# Fitting a nanobody to a DUF424 surface

How does a binder cover exposed aromatic and aliphatic side chains while accommodating the charged groups around them? That is the problem posed by this site on a DUF424 family protein from a Candidatus Bathyarchaeota archaeon, where greasy strands and a short helix lie among lysines and glutamates.

The target sequence: MLNNVKTEDKEQAEICIKEWKIGVELIVAICDSELLGRKFSEGKLTIDIKDSFYGNTKASLKYGLERLKKATIANIVGEKIVGAAINEGLILRESVIFINGIPHAQVIR

The starting binder, a 121-residue nanobody: QVQLVESGGRLVQTGGSLRLSCAASGDIFSINIMGWFRQAPGKEREFVAAISRDGSFTYYADSVAGRFTISRDNAKNTVALQMNSLKPEDTAIYYCAAARSVRSGEDSAYWGQGTQVTVSS

Folding the sequences together gives this model.
């Protein structure tokens, strides 16, 4: 059965997410959907938002936050996911690194 | 099938350094993340460090951050763990691990047999 949700899916498809399980560790990589496939550089800092690491599975911001809560290791990129993670208390604002204005954070619990 | 073989574990003194290596063979192109875990006697296996396929992202447990460095040599298909400023608390069997891409439809991690690191007082 196909998911028949209409134009609202595009608005709810706010992030891309990919996951790995290694023993007890849940590794989650999330980016804002519009950033997938893009590369940003500032000085020596570079972030390449590759499909192979952030995936092409699109999901809502809420879904991404739920998975981020469960992750033991996470890598998140973008104003939407990073901002929401801060608002939820999942990351500290001080742990965010900006590369050409794009926020990035790593979480290890 | 992927096989992981660790090497380099041995006895070292507190404050010393040691380099572990992990060679991967088999169906290696599906591996996106490789890393190191460790297990001390009577404790659960714990995460140490991980590195992405292209080396762009590295992750370290708080207990080793600043002392250990993970690196990857894709030409040799090896992952290394440089361990500096070793403490007795670092004593453990160190396991290499690898994870397949979700796109392969296989979520199973691969594990090496482990290599013993012992840090004496």
């Amino acid at each position: 059965m196909l998911n028949n949700v209409k134009t609202e899916d595009k608005e709810q498809a706010e992030i891309c997410i990919k996951e790995w399980k290694i023993g007890v560790e849940l590794i989650v990589a999330i980016c804002d959907s519009e950033l997938l496939g893009r590369k940003f550089s500032e000085g020596k800092l570079t972030i390449d938002i590759k499909d192979s690491f952030y995936g092409n599975t699109k999901a809502s911001l809420k879904y991404g936050l739920e998975r981020l809560k469960k992750a033991t290791i996470a890598n998140i990129v973008g104003e939407k996911i990073v901002g929401a993670a801060i608002n939820e208390g999942l990351i500290l604002r001080e742990s965010v690194i900006f590369i050409n204005g794009i926020p990035h954070a790593q979480v290890i619990r | 099938q992927v096989q992981l073989v660790e090497s380099g574990g041995r006895l070292v003194q507190t404050g010393g350094s040691l380099r572990l290596s992990c060679a991967a063979s088999g169906d290696i192109f599906s591996i996106n993340i490789m890393g190191w875990f460790r297990q001390a006697p009577g404790k659960e296996r714990e995460f140490v460090a991980a590195i992405s396929r292209d080396g762009s992202f590295t992750y370290y447990a708080d207990s080793v951050a600043g002392r250990f460095t993970i690196s990857r040599d894709n030409a040799k298909n090896t992952v290394a763990l440089q361990m500096n400023s070793l403490k007795p608390e670092d004593t453990a069997i160190y396991y290499c691990a690898a994870a397949r891409s979700v796109r392969s439809g296989e979520d199973s991690a691969y594990w090496g047999q482990g290599t013993q690191v012992t840090v004496s007082s």

Numbering runs sequentially along each chain, without an antibody scheme. Every structure and binding verdict here comes from computation, not experiment. Each variant is compared with the template, the best design up to that point.

## The CDRs around target W20 and I22

Q: What happens with S to L at position 52 plus A to I at position 99? Binder S52 touches target F53, and A99 sits against target W20 and I22.

A: The variant ranks far worse and cannot be placed reliably. Crowding at position 99 is plausible, but neither mutation is tested alone.

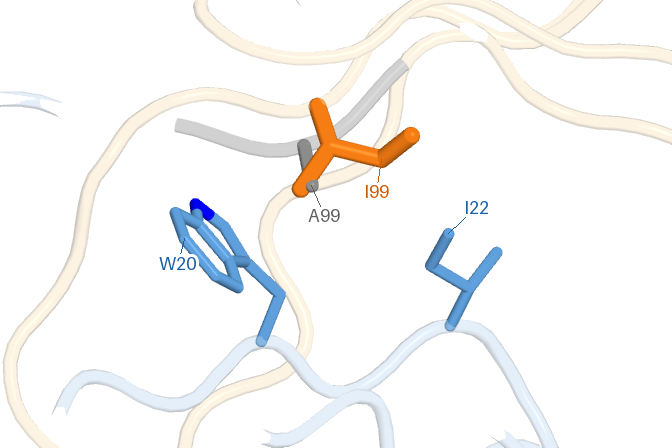
A to I at position 99 near target W20 and I22, with the old side chain gray, the new one orange and target residues blue. Throughout, dashed lines are the polar contacts of just the one model drawn; the description keeps to bonds found in a majority of the models.

Q: What about N to H at position 32 with R to W at position 100? Binder N32 rests on target W20, which R100 only grazes.

A: Predicted affinity decreases, and the binding geometry becomes uncertain. Either new ring might fit poorly beside the target's tryptophan.

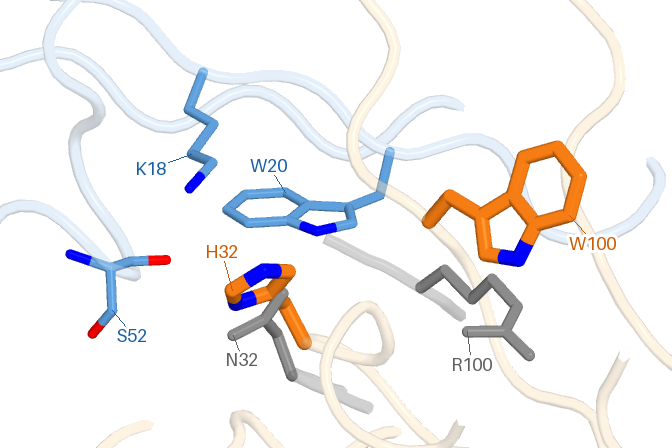
N to H at position 32 and R to W at position 100, with target K18, W20 and S52.

Q: Binder A109, in CDR3, contacts target I22. What does A to S at position 109 do?

A: It is expected to enhance affinity, and S109 joins the template. Serine stays against target I22, while binder I33 loses target F53. These contacts don't explain the gain.

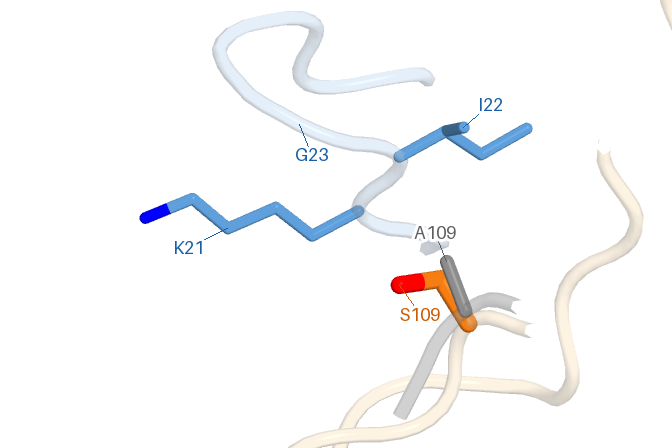
A to S at position 109, with target K21, I22 and G23.

Q: How does S to G at position 101 fare, where the CDR3 serine leans on target K18?

A: It ranks worse. Glycine only brushes target K18, E19 and W20, though binder S104 gains a hydrogen bond to target E19. Lost packing may matter in this template.

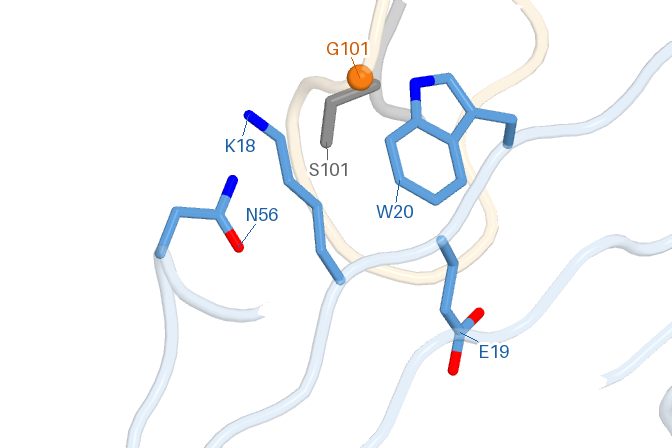
S to G at position 101, with target K18, E19 and W20.

Q: Binder N32, in CDR1, packs against target W20 and hydrogen-bonds to it. What follows from N to E at position 32?

A: The modelled interaction gets stronger, and E32 is kept. The hydrogen bond goes, as does binder Y59's packing on target N75, but glutamate touches both target W20 and F53. Its extra length probably helps it span the rings.

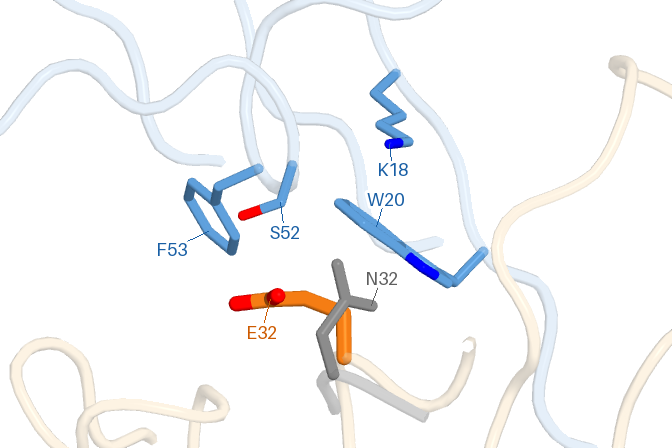
N to E at position 32, with target K18, W20, S52 and F53.

## CDR1 and CDR2 on the hydrophobic face

Q: What about Y to R at position 59? This CDR2 tyrosine lies on target I73 and Q106 and hydrogen-bonds to target N75.

A: Predicted affinity decreases. Arginine touches target I73 and I108 but abandons N75 and Q106, and binder I33 loses target I27. A flexible, charged chain seems a poor substitute for a flat ring.

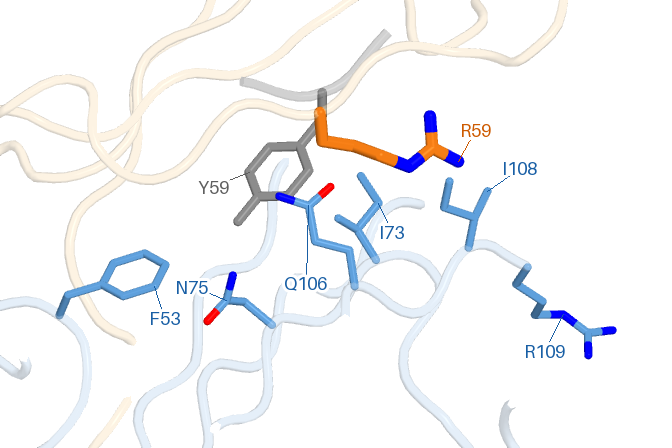
Y to R at position 59, with target I73, N75, Q106 and I108.

Q: What comes of I to V at position 33 with F to Y at position 57? Binder I33 covers target W20, I22 and I27, while F57 meets target I47, F53, Y54 and N75.

A: The pair ranks worse. Valine retains only target W20, and tyrosine loses target I47 while hydrogen-bonding to Y54. Binder E32 gains a salt bridge to target K18 but leaves F53. Reduced hydrophobic contact from either mutation could be responsible.

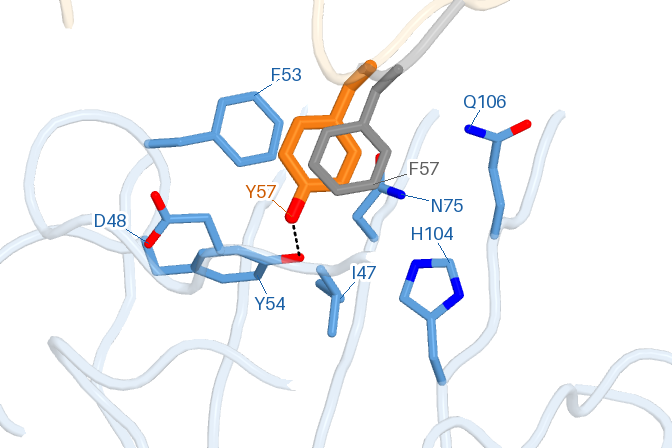
F to Y at position 57, with target I47, F53, Y54 and N75.

Q: Binder E32 spans target W20 and F53. How does E to I at position 32 compare?

A: It is expected to reduce affinity sharply, and no dependable pose emerges. Despite the aromatic neighbours, this spot may need a polar tip or an unbranched stem.

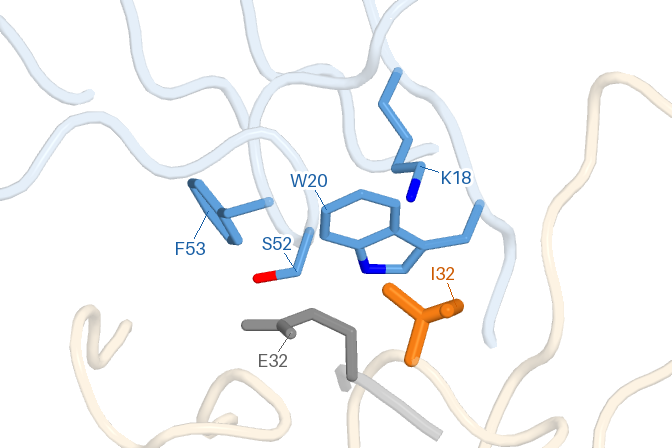
E to I at position 32, with target K18, W20 and F53.

## CDR3 and neighbouring loops along the target's strand

Q: What does S to W at position 108 do, where the binder's serine just skims target K21?

A: The variant ranks far worse, with no trustworthy docking. There may be too little room for an indole ring.

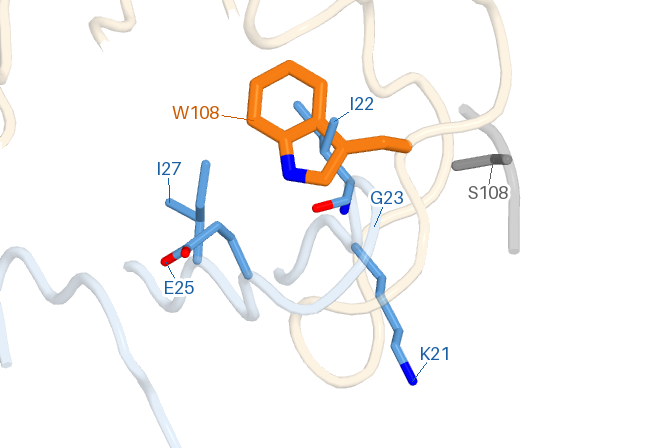
S to W at position 108, overlaid on the template's pose, with target K21, I22 and E25.

Q: And S to W at position 101, where the serine now contacts target K18 and W20?

A: Predicted affinity holds about steady, so the template stays. Tryptophan keeps only target K18. Binder R100 gains a backbone hydrogen bond with target K21, and A97 replaces S109 and W111 against target I22. Gains and losses appear to cancel.

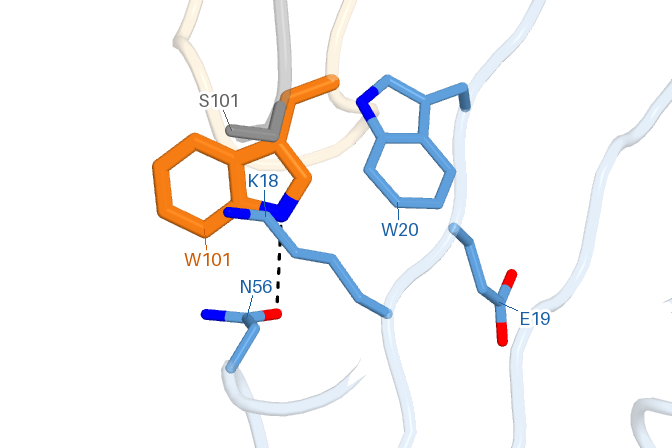
S to W at position 101, with target K18, E19 and W20.

Q: What about I to V at position 33 with S to L at position 109? Both original residues touch target I22, and I33 also meets target W20 and I27.

A: The modelled interaction gets much weaker, and the pose is unresolved. The earlier V33 variant kept its pose, which casts suspicion on leucine's bulk without isolating it.

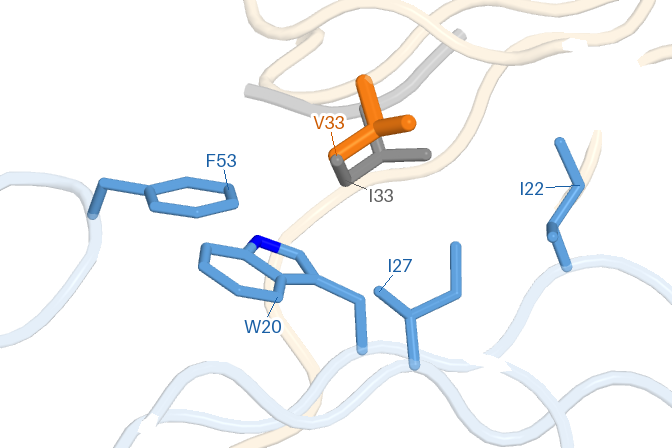
I to V at position 33, with target W20, I22, I27 and F53.

Q: How do S to W at position 52 and E to G at position 106 combine? Binder S52 contacts target F53, and E106 hardly reaches target K21.

A: The ranking is essentially unchanged, and neither is kept. Tryptophan touches target W20, I27 and F53, while glycine makes no lasting contact. Binder E32 trades its packing for polar bonds and I33 loses target I27, so the ring may largely take over its neighbours' work.

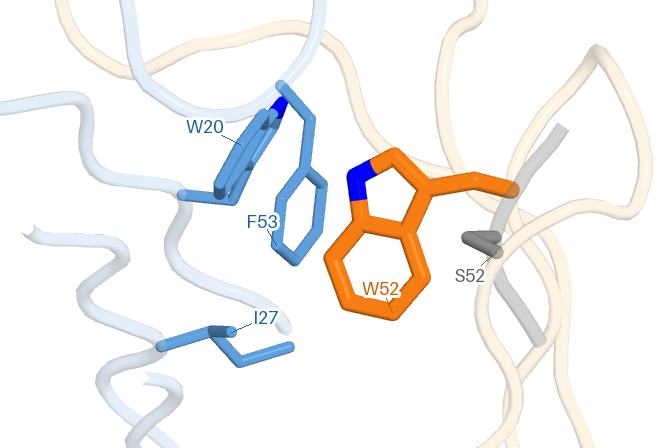
S to W at position 52, with target W20, I27 and F53.

Q: Binder R103 has no consistent partner on the target. What does R to N at position 103 change?

A: Predicted affinity stays level, and the template stands. Asparagine finds no partner either, suggesting that this position contributes little, although contacts shift at binder E32, I33 and Y59.

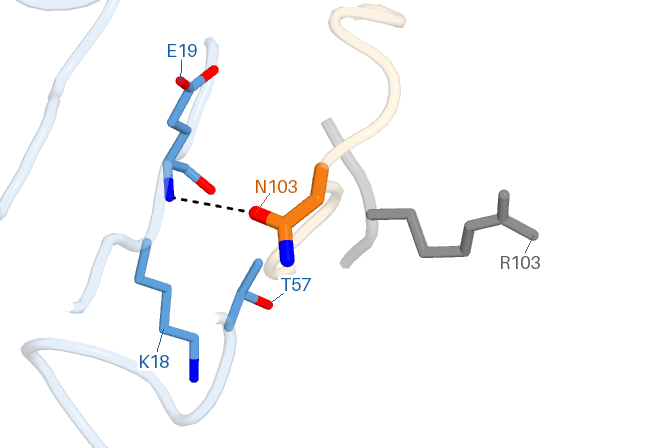
R to N at position 103, with target K18, E19 and T57.

## CDR2 and CDR3 on either side of the site

Q: What follows from Y to D at position 59, where the ring engages target I73, N75 and Q106?

A: Predicted affinity decreases steeply, and the complex cannot be modelled with confidence. A short acid probably cannot cover target I73, and burying its charge would be costly.

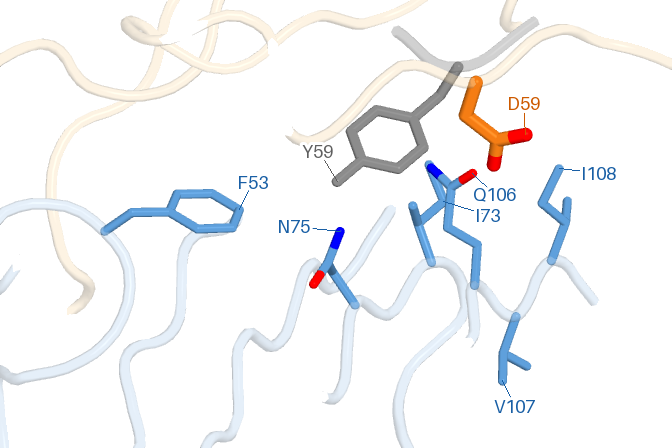
Y to D at position 59, with target I73, N75 and Q106.

Q: What about R to Q at position 100 with S to K at position 101? Binder R100 grazes target W20, and S101 rests on target K18 and W20.

A: The variant ranks worse. Neither new residue holds a target contact. Lysine might be repelled by target K18, but the two mutations are not separated.

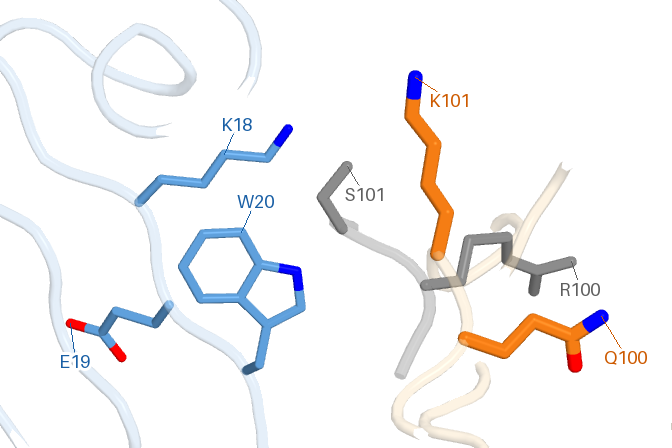
R to Q at position 100 and S to K at position 101, with target K18, E19 and W20.

Q: Binder T58 makes a backbone hydrogen bond to target Q106. How does T to Y at position 58 fare?

A: The modelled interaction gets weaker. The bond disappears and tyrosine scarcely touches target Q106, perhaps because the substitution shifts the CDR2 backbone.

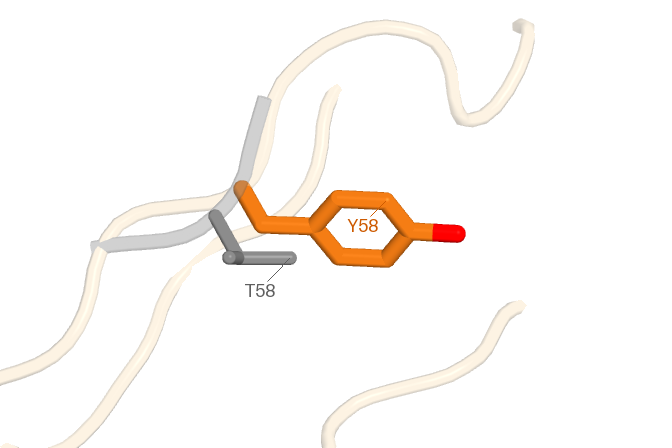
T to Y at position 58, with no target residue close enough to draw.

Q: What does F to A at position 57 do, where the ring nestles among target I47, F53, Y54 and N75?

A: It is expected to reduce affinity. Alanine reaches only target F53, presumably leaving the rest of this hydrophobic patch uncovered.

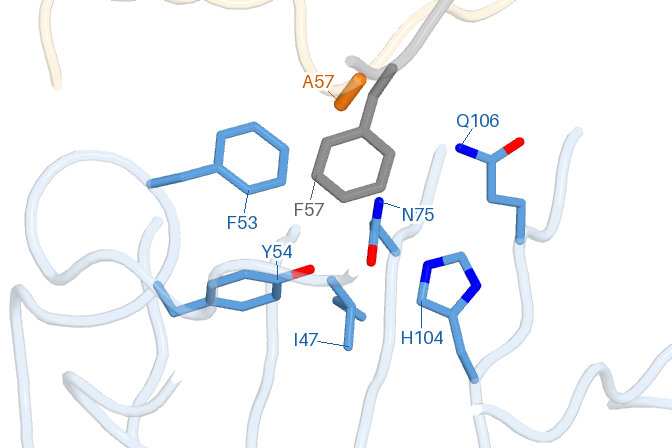
F to A at position 57, with target I47, F53, Y54 and N75.

Q: What comes of S to N at position 52 with Y to F at position 59? Binder S52 touches target F53, and Y59 packs against target I73 and Q106 and hydrogen-bonds to N75.

A: Predicted affinity increases, and both enter the template. Asparagine keeps target F53, and phenylalanine lies against target I73, N75 and Q106. Binder F57 adds target H104 and E32 adds target S52, while I33 loses target I27. The tyrosine hydroxyl looks dispensable, though neither mutation can claim the gain alone.

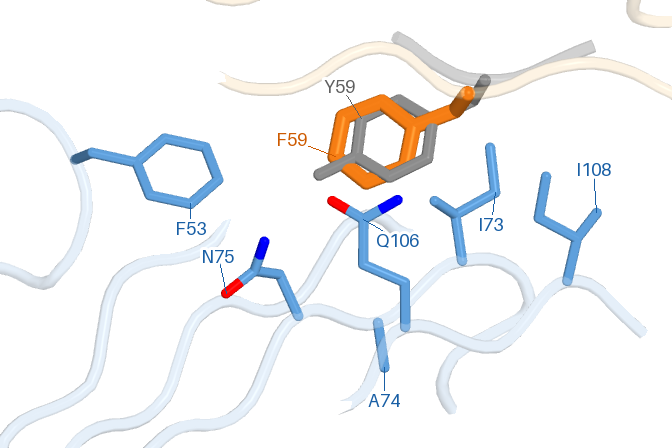
Y to F at position 59, with target I73, N75 and Q106.

Q: How does S to G at position 101 fare in this template? The serine touches target K18 and W20 and hydrogen-bonds to the backbone of target E19.

A: It ranks about the same, so serine stays. Glycine again only skims those three residues. The contacts don't explain why this costs less than before, but the surrounding sequence may matter.

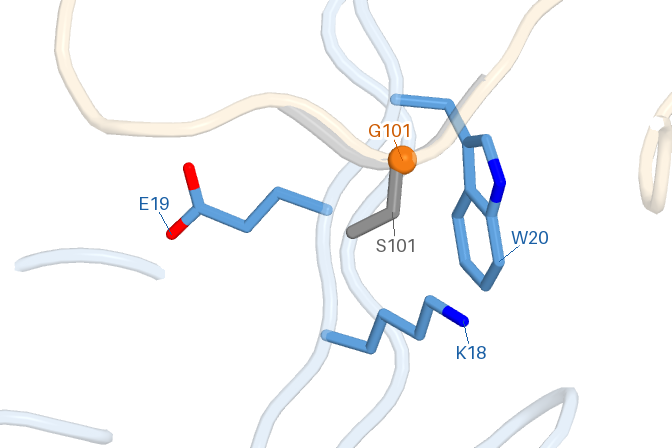
S to G at position 101, with target K18, E19 and W20.

## The whole interface

The best design carries E32, N52, F59 and S109. It ranks far better than the start, and its interface is predicted with confidence.

Its sequence: QVQLVESGGRLVQTGGSLRLSCAASGDIFSIEIMGWFRQAPGKEREFVAAINRDGSFTFYADSVAGRFTISRDNAKNTVALQMNSLKPEDTAIYYCAAARSVRSGEDSSYWGQGTQVTVSS

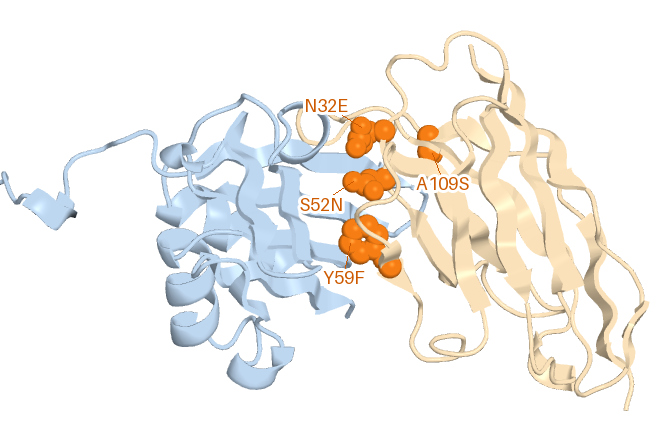
The final complex, with the target pale blue, the binder pale orange and side chains that differ from the start as orange spheres.

The predictions favor aromatic rings in CDR2: binder F57 against target I47, F53 and Y54, and F59 across target I73, N75 and Q106. Between them, T58 supplies a backbone hydrogen bond. In CDR1, they favor a long, polar E32 beside a hydrophobic I33, both on target W20 and F53.

Target I22 is met by small binder residues at 99 and 109 and by framework F37 and W111. Binder D54 pairs with target K50, V102 bonds to the target E19 backbone, and F47 covers target E25 and I73, though none of these three is varied. Binder positions 52, 101 and 103 accept some substitutions.

The models argue against charge at binder position 59, alanine at 57, isoleucine at 32, tyrosine at 58 and tryptophan at 108. Larger hydrophobic residues at 99 or 109 and valine at 33 also look risky, on evidence from paired mutations only.